# Reshaping a minibinder against a *Paracoccus* plasmid recombination enzyme

The starting design is a 77-residue minibinder with two helices and a long tail, all of which lie against its target, a plasmid recombination enzyme from *Paracoccus*.

Target sequence, possibly a single domain of the enzyme: MSERSGKSIFAHKQTYSRKGSSKSRSVSDIADEAERLDGACPHAGNPQPPTILEGIRPSEVVALIEQRIAEQNKLLRRLRKEQPDRKDALRGIRSDTHVMIASVFSFPDPVGDMDQAEYLRWRSDVIVFARDDAARNAAEVLSIVEHLDESHPHVHVLAVPICAERNMRMDAKC

Starting binder sequence: MSEELRRIIEEYQREAREILENYSGEERRRLLREAWKRFAERFILAALELQEERRRNGEGGDDDGQVPPFARFPPPQ

Predicted complex (target, then binder):
């Protein structure tokens, strides 16, 4: 415990939908940025491929989301046919439903000026935090990547909700 | 969320983590797909059964017993 990083964990967390909005990027935009695909991260002066710390590549996360939604919609269509009196509970997932959580953690010291041992301890703490946070929120961490191609180190965590069916959702009181 | 639905989620979370940690490439993609398909069906059927039990017993608000497979995230603060 006394050997933990002395730096606090600071994160920016946001949720995303397949279609995005005028005020928010789509799941594809975020995943493409995290993967450092050509043109997807204009604020990185010399984009470099991410280091995969855990899970699958960011580009694979979106494909998995689309596949899960398609499989769930197939199941829901079957169940609606079998139980037509329950179709309100069996509606499919809309493109504006938020289906991915992305968290960005930034190390406070610049890449060129940081204590490597302190950074690695902080990075390890971020990974533990991200796993615990996802578990508390019924989400599944699919990808954790490291970016060192900006002024400060960043860790990006892409997580998805465990369940993809909104027709069985809680009341929309929120 | 009901205890049964939470347990179904937790079992899937453990399985998915194991697959992500121990496999790669096409085999990992295949295993994740299959694990999620089993989970999604199990979760949806359990949620429907719980909803029906509550209706038969005249208990609870209709919306309190429904938990979507994709949990709704809180609005940003």
């Amino acid at each position: 415990m006394s050997e933990r990083s002395g730096k606090s964990i600071f994160a920016h967390k946001q949720t995303y939908s397949r279609k995005g909005s005028s005020k928010s990027r789509s799941v594809s935009d975020i995943a493409d940025e995290a993967e450092r695909l050509d043109g997807a991260c204009p604020h990185a002066g010399n984009p470099q491929p991410p280091t995969i710390l855990e899970g699958i590549r960011p580009s694979e996360v979106v494909a998995l989301i689309e596949q899960r939604i398609a499989e769930q919609n197939k199941l829901l269509r079957r169940l609606r046919k079998e139980q037509p009196d329950r179709k309100d509970a069996l509606r499919g997932i809309r493109s504006d439903t938020h289906v991915m959580i992305a968290s960005v953690f930034s190390f406070p010291d610049p890449v060129g000026d940081m204590d490597q041992a302190e950074y690695l301890r902080w990075r390890s703490d971020v990974i533990v935090f991200a796993r615990d946070d996802a578990a508390r929120n019924a989400a599944e961490v699919l990808s954790i990547v490291e970016h060192l191609d900006e002024s400060h180190p960043h860790v990006h965590v892409l997580a998805v909700p465990i369940c993809a069916e909104r027709n069985m959702r809680m009341d929309a009181k929120c | 969320m009901s205890e049964e639905l939470r347990r179904i989620i937790e079992e899937y979370q453990r399985e998915a983590r194991e697959i992500l940690e121990n496999y790669s490439g096409e085999e990992r993609r295949r295993l994740l797909r299959e694990a999620w398909k089993r989970f999604a069906e199990r979760f949806i059927l359990a949620a429907l059964e719980l909803q029906e039990e509550r209706r038969r017993n005249g208990e609870g608000g209709d919306d309190d017993g429904q938990v979507p497979p994709f949990a709704r995230f809180p609005p940003p603060q």

In the binder's first helix, I9, Y12 and Q13 gather around target I162, and Y12 hydrogen-bonds to target R68 and E140. The second helix follows a helical stretch of the target. Binder W36, I44, L45 and L48 supply nonpolar surface, while R29, R33 and E41 form salt bridges with target E60, E71 and R78, respectively. In the tail, F70 and F73 reach a largely hydrophobic patch that includes target I93, V99, I101 and P161.

All structures and binding outcomes here are computed predictions, and none has been measured. Each round applies its swaps to the best design so far, called the baseline. Swaps always refer to binder residues.

## Round 1: L20P, F39E, E52I

Together, L20P, F39E and E52I make a poorer predicted binder, so the baseline stays.

Binder F39 rests against target I162, a contact that glutamate loses. Proline, which tends to disrupt helices, gives up the light contacts of binder L20. The new I52 leans on target R86, but the binder shifts and its L48 and Q51 lose their hydrogen bonds to that arginine. Any of these changes could contribute.

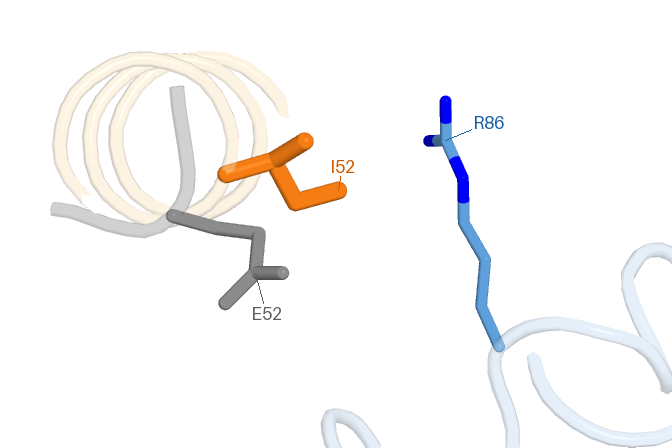
E52I beside target R86, with the old binder laid onto the new pose, the old side chain in gray, the new one in orange and the target in blue. Only one of the repeated predictions is pictured each time, with dashes for its possible hydrogen bonds; some don't hold up in repeat predictions, and the text doesn't count them.

## Round 2: V67I, F73Y, P75G

Predicted binding is about the same with V67I, F73Y and P75G, and none is kept.

Binder Y73 retains target I101 and adds N137, but leaves T15, H98 and P161 as the pose moves. Binder I67 only grazes target E165, and position 75 has no lasting contact either way. The tail seems to tolerate some rearrangement.

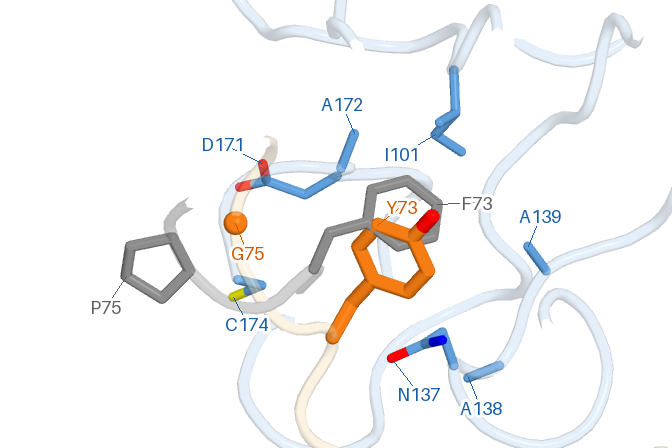
F73Y and P75G, with the old binder overlaid on the new pose and target residues including I101 and N137.

## Round 3: I9W, Y12K, P68Y

The variant carrying I9W, Y12K and P68Y is a comparable predicted binder, leaving the baseline in place.

Binder W9 still touches target I162, though no longer C163. Lysine at 12 trades tyrosine's hydrogen bonds for a salt bridge with target E140, but sits near the positive target R68, so attraction and repulsion may offset each other. Tyrosine at 68, like proline, only skims the target.

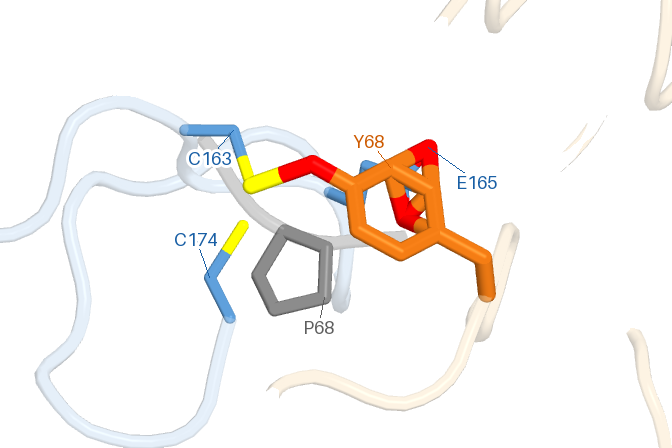
P68Y near target C163, E165 and C174, with the old binder overlaid on the new pose.

## Round 4: P68N

P68N alone gives a better predicted binder and becomes the baseline.

Where proline brushes target C163 and E165, asparagine settles against target L76 and I93. In the shifted pose, binder W36 hydrogen-bonds to target Q72 and binder A40 touches it too, although binder K37 and F43 lose contacts. Proline restricts the backbone, so a small, more flexible residue plausibly lets the tail sit more snugly.

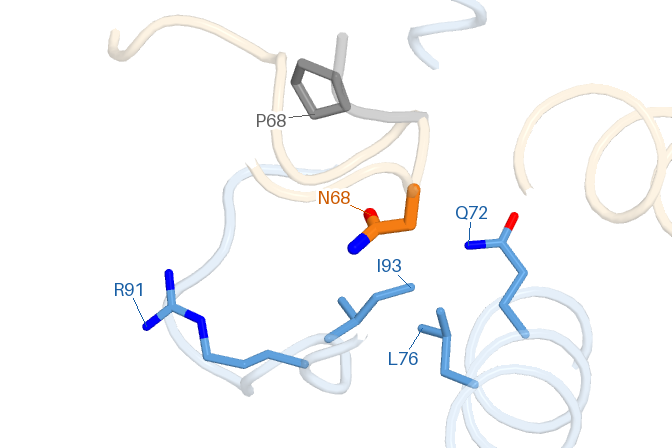
P68N among target Q72, L76, R91 and I93, with the old binder overlaid on the new pose.

## Round 5: A40H, R55G, R72I

A poorer predicted binder results from A40H, R55G and R72I, and all are dropped.

The bulkier H40 reaches target L75 as well as Q72, but the binder moves. Its W36 loses the hydrogen bond to target Q72, and its I44 and L45 part from target L76 and L79. Binder I72 loses arginine's faint contacts. Glycine removes a positive charge near target R86, yet is a poor helix former. Looser seating of the second helix may explain the result.

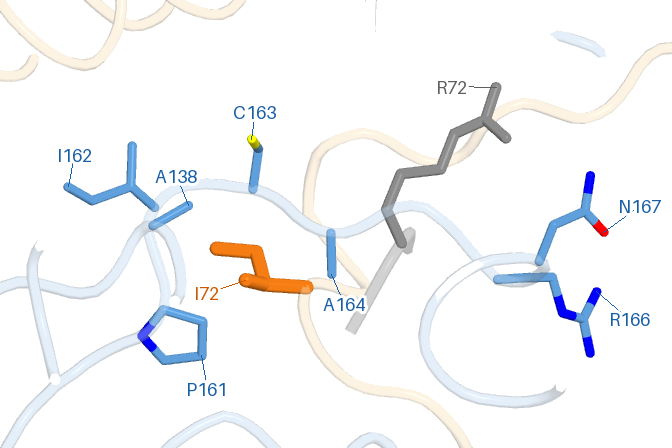
R72I with nearby target residues including A164, R166 and N167.

## Round 6: R29E, E41D, Q51E

With R29E, E41D and Q51E, the design is a poorer predicted binder, so the baseline holds.

Reversing the charge at 29 removes the salt bridge to target E60. Aspartate at 41 keeps its charge and still touches target L75, but is a carbon shorter and no longer pairs with target R78. Binder E51 gains a salt bridge with target R86, apparently too little to compensate.

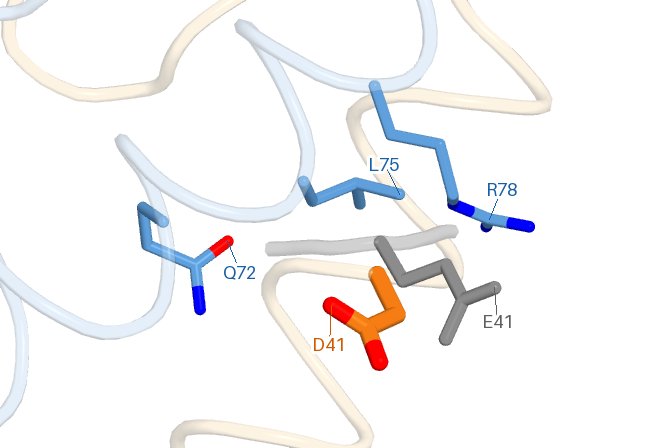
E41D alongside target Q72, L75 and R78.

## Round 7: R33L, W36F, Q66R

R33L, W36F and Q66R yield a better predicted binder, and all three carry forward.

Leucine at 33 gives up the salt bridge to target E71 and lies against target Q67 and R68. The smaller ring of binder F36 also stays on R68. Long polar side chains have carbon stems, which can make good partners for nonpolar residues like these.

Elsewhere, binder Q13 gains a hydrogen bond to the backbone of target A135, and binder L20 and K37 meet target G55 and E71. Binder R66 lies against target R91 despite their like charges. No swap can be credited separately.

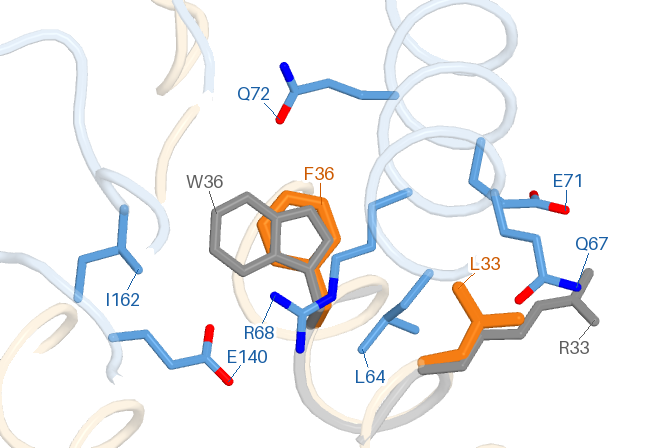
W36F and R33L with target residues including Q67, R68, E71 and Q72.

## Round 8: D64N

D64N leaves predicted binding essentially unchanged and is not adopted.

Aspartate grazes target R91, whereas asparagine grazes target D88 and A89. The charge at this peripheral position appears to matter little.

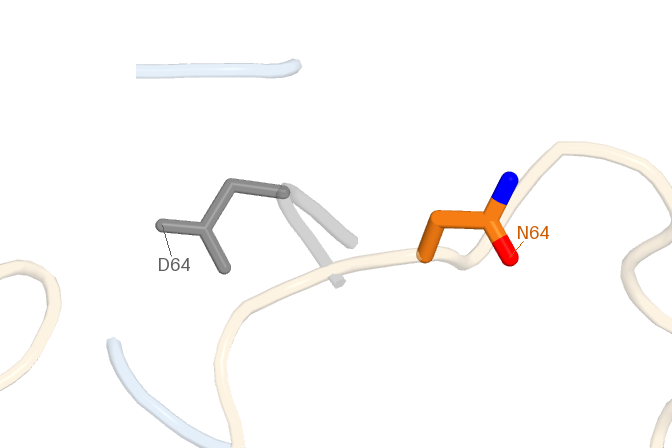
D64N with the old binder overlaid on the new pose and no target residue near enough to draw.

## Round 9: Y12M, L48A, R72H

Combining Y12M, L48A and R72H produces a poorer predicted binder, which is set aside.

Methionine at 12 loses the hydrogen bonds to target R68 and E140 and, unlike the earlier lysine, offers no salt bridge in return. Alanine at 48 scarcely reaches target R86 and L90, where leucine sits closely. Binder position 72 moves from target R166 to I162 as the pose shifts. The losses at 12 and 48 are likely causes, though their effects cannot be separated.

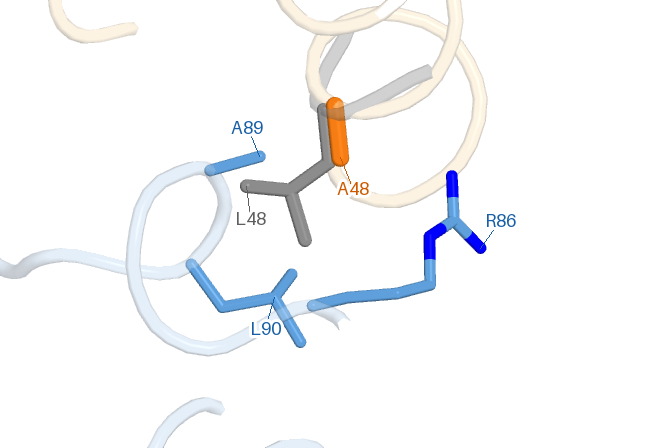
L48A near target R86, A89 and L90, with the old binder overlaid on the new pose.

## Round 10: E21L, F36V, R66I

E21L, F36V and R66I make a far poorer predicted binder, and the baseline is retained.

The variant cannot be placed reliably on the target, so there are no new contacts to explain the drop. In the baseline, binder F36 and R66 lie against target R68 and R91, while binder E21 only brushes target R131. Valine is shorter than phenylalanine and less suited to a helix, which is one possible cause.

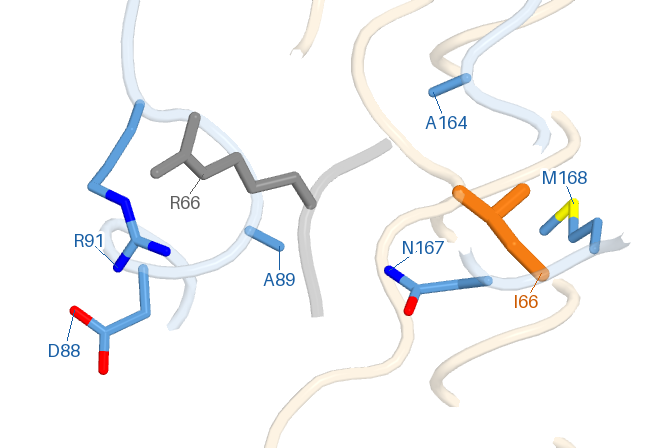
R66I with the variant laid onto the earlier design's pose, near target residues including D88, A89 and R91.

## Round 11: Q51I

On its own, Q51I gives a similar predicted binder, so glutamine stays.

Isoleucine cannot keep the side-chain hydrogen bond to target R86 and instead meets target M170 in a shifted pose. That bond seems replaceable, at least when a nonpolar contact takes over.

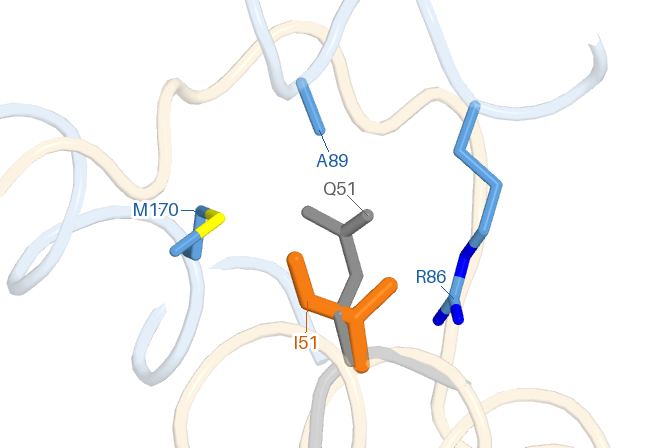
Q51I with target R86, A89 and M170.

## Round 12: F70I

Little changes in predicted binding with F70I, and the swap is not kept.

Binder F70 nestles among target I69, I93, V99 and P161, whereas isoleucine finds no stable partner. As the binder shifts, its F43 and L48 pick up target A164 and M168, which may compensate. A residue that looks like an anchor can still be replaceable.

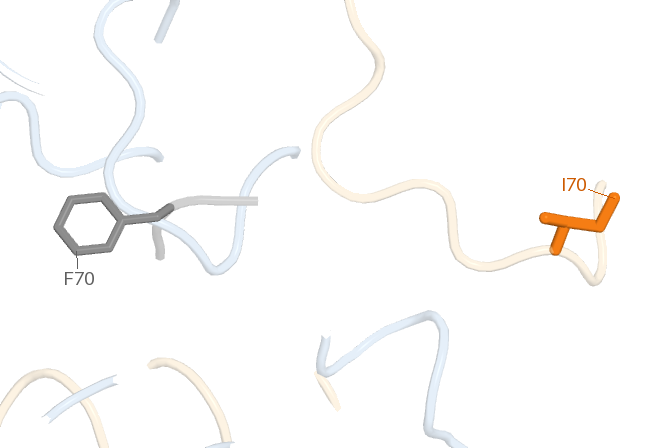
F70I with the old binder overlaid on the new pose and no target residue within drawing distance.

## Round 13: M1F, R28L, N68D

The set M1F, R28L and N68D gives a better predicted binder, which becomes the baseline.

Leucine at 28 keeps contact with target G55 and I56, presenting nonpolar surface in place of arginine's hydrogen bond to the G55 backbone. Binder D68 leaves target L76 and R91 to hydrogen-bond with target Q72 and, through its own backbone, target N167. The backbone of binder L32 gains a hydrogen bond to target R68. Phenylalanine at 1 loses methionine's contact with target E165. The gain belongs to the set as a whole.

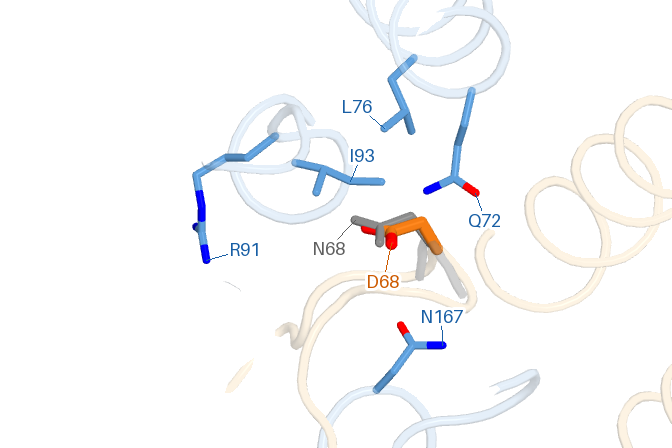
N68D among target Q72, L76, R91, I93 and N167.

## Round 14: D64N, D68N, F70I

With D64N, D68N and F70I, the variant is about as good a predicted binder as the baseline, which stays.

Asparagine at 68 preserves the hydrogen bond to target Q72, suggesting that either small polar residue serves. Binder I70 keeps target I69 but loses I93 and V99, and position 64 makes no lasting contact in either form.

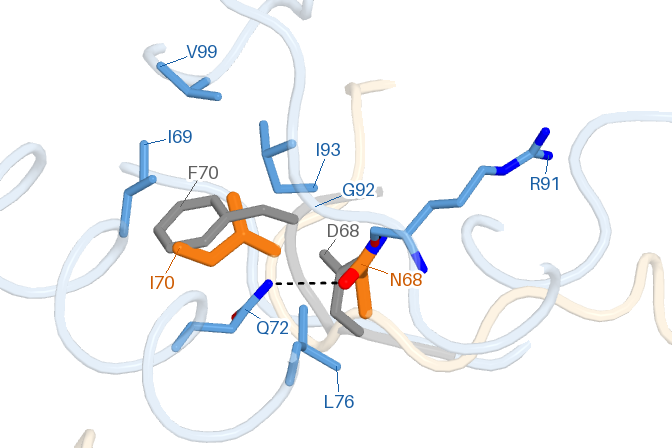
F70I and D68N with target residues including I69, Q72, I93 and V99.

## Round 15: F1M, D64N, A71G

F1M, D64N and A71G make no appreciable difference to predicted binding and are not adopted.

Binder positions 1 and 64 have no stable partners before or after, and glycine at 71 loses only glancing contacts with target T97 and N167. Reverting either position 1 or position 68 thus appears to cost little. That hints at R28L as the useful swap in round 13, although both reversions come with other changes.

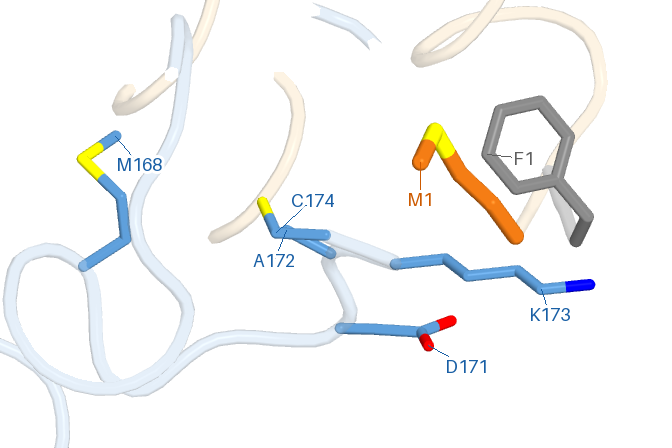
F1M near target residues including M168, D171 and C174.

## The resulting design

The best design comes from round 13 and is a far better predicted binder than the start, with a confidently modelled interface. Its net changes are M1F, R28L, R33L, W36F, Q66R and P68D.

Final binder sequence: FSEELRRIIEEYQREAREILENYSGEELRRLLLEAFKRFAERFILAALELQEERRRNGEGGDDDGRVDPFARFPPPQ

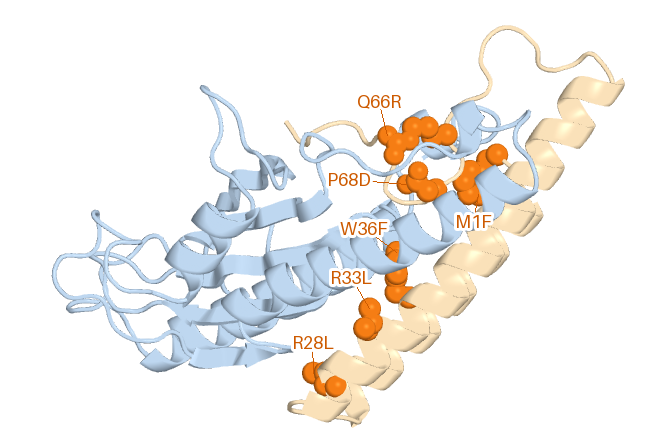
The whole final complex, with the target in pale blue, the binder in pale orange and side chains that differ from the start as orange spheres.

## What this target wants from a binder

Along the binder's second helix, the predictions favor nonpolar side chains: leucine at 28 against target G55 and I56, leucine at 33 and an aromatic ring at 36 around target R68, and F39 against target I162. Binder I44, L45 and L48 extend this surface to target L76, L79 and L90. Beside it, the favored designs keep binder R29 near target E60, and a glutamate at 41 long enough to reach target R78.

In the first helix, they keep a residue at 12 that can bond with target E140. In the tail, they favor a small polar residue at 68, where asparagine in place of proline is the only gain traced to a single swap. Binder positions 51, 64 and 70 each tolerate a substitution.

The changes to avoid are less certain, because each appears only alongside others. The predictions disfavor sets that put proline or glycine in the helices, place acids at 29 or 39, enlarge A40, remove the polar contacts at 12, or shorten positions 36, 41 and 48 to valine, aspartate and alanine, respectively.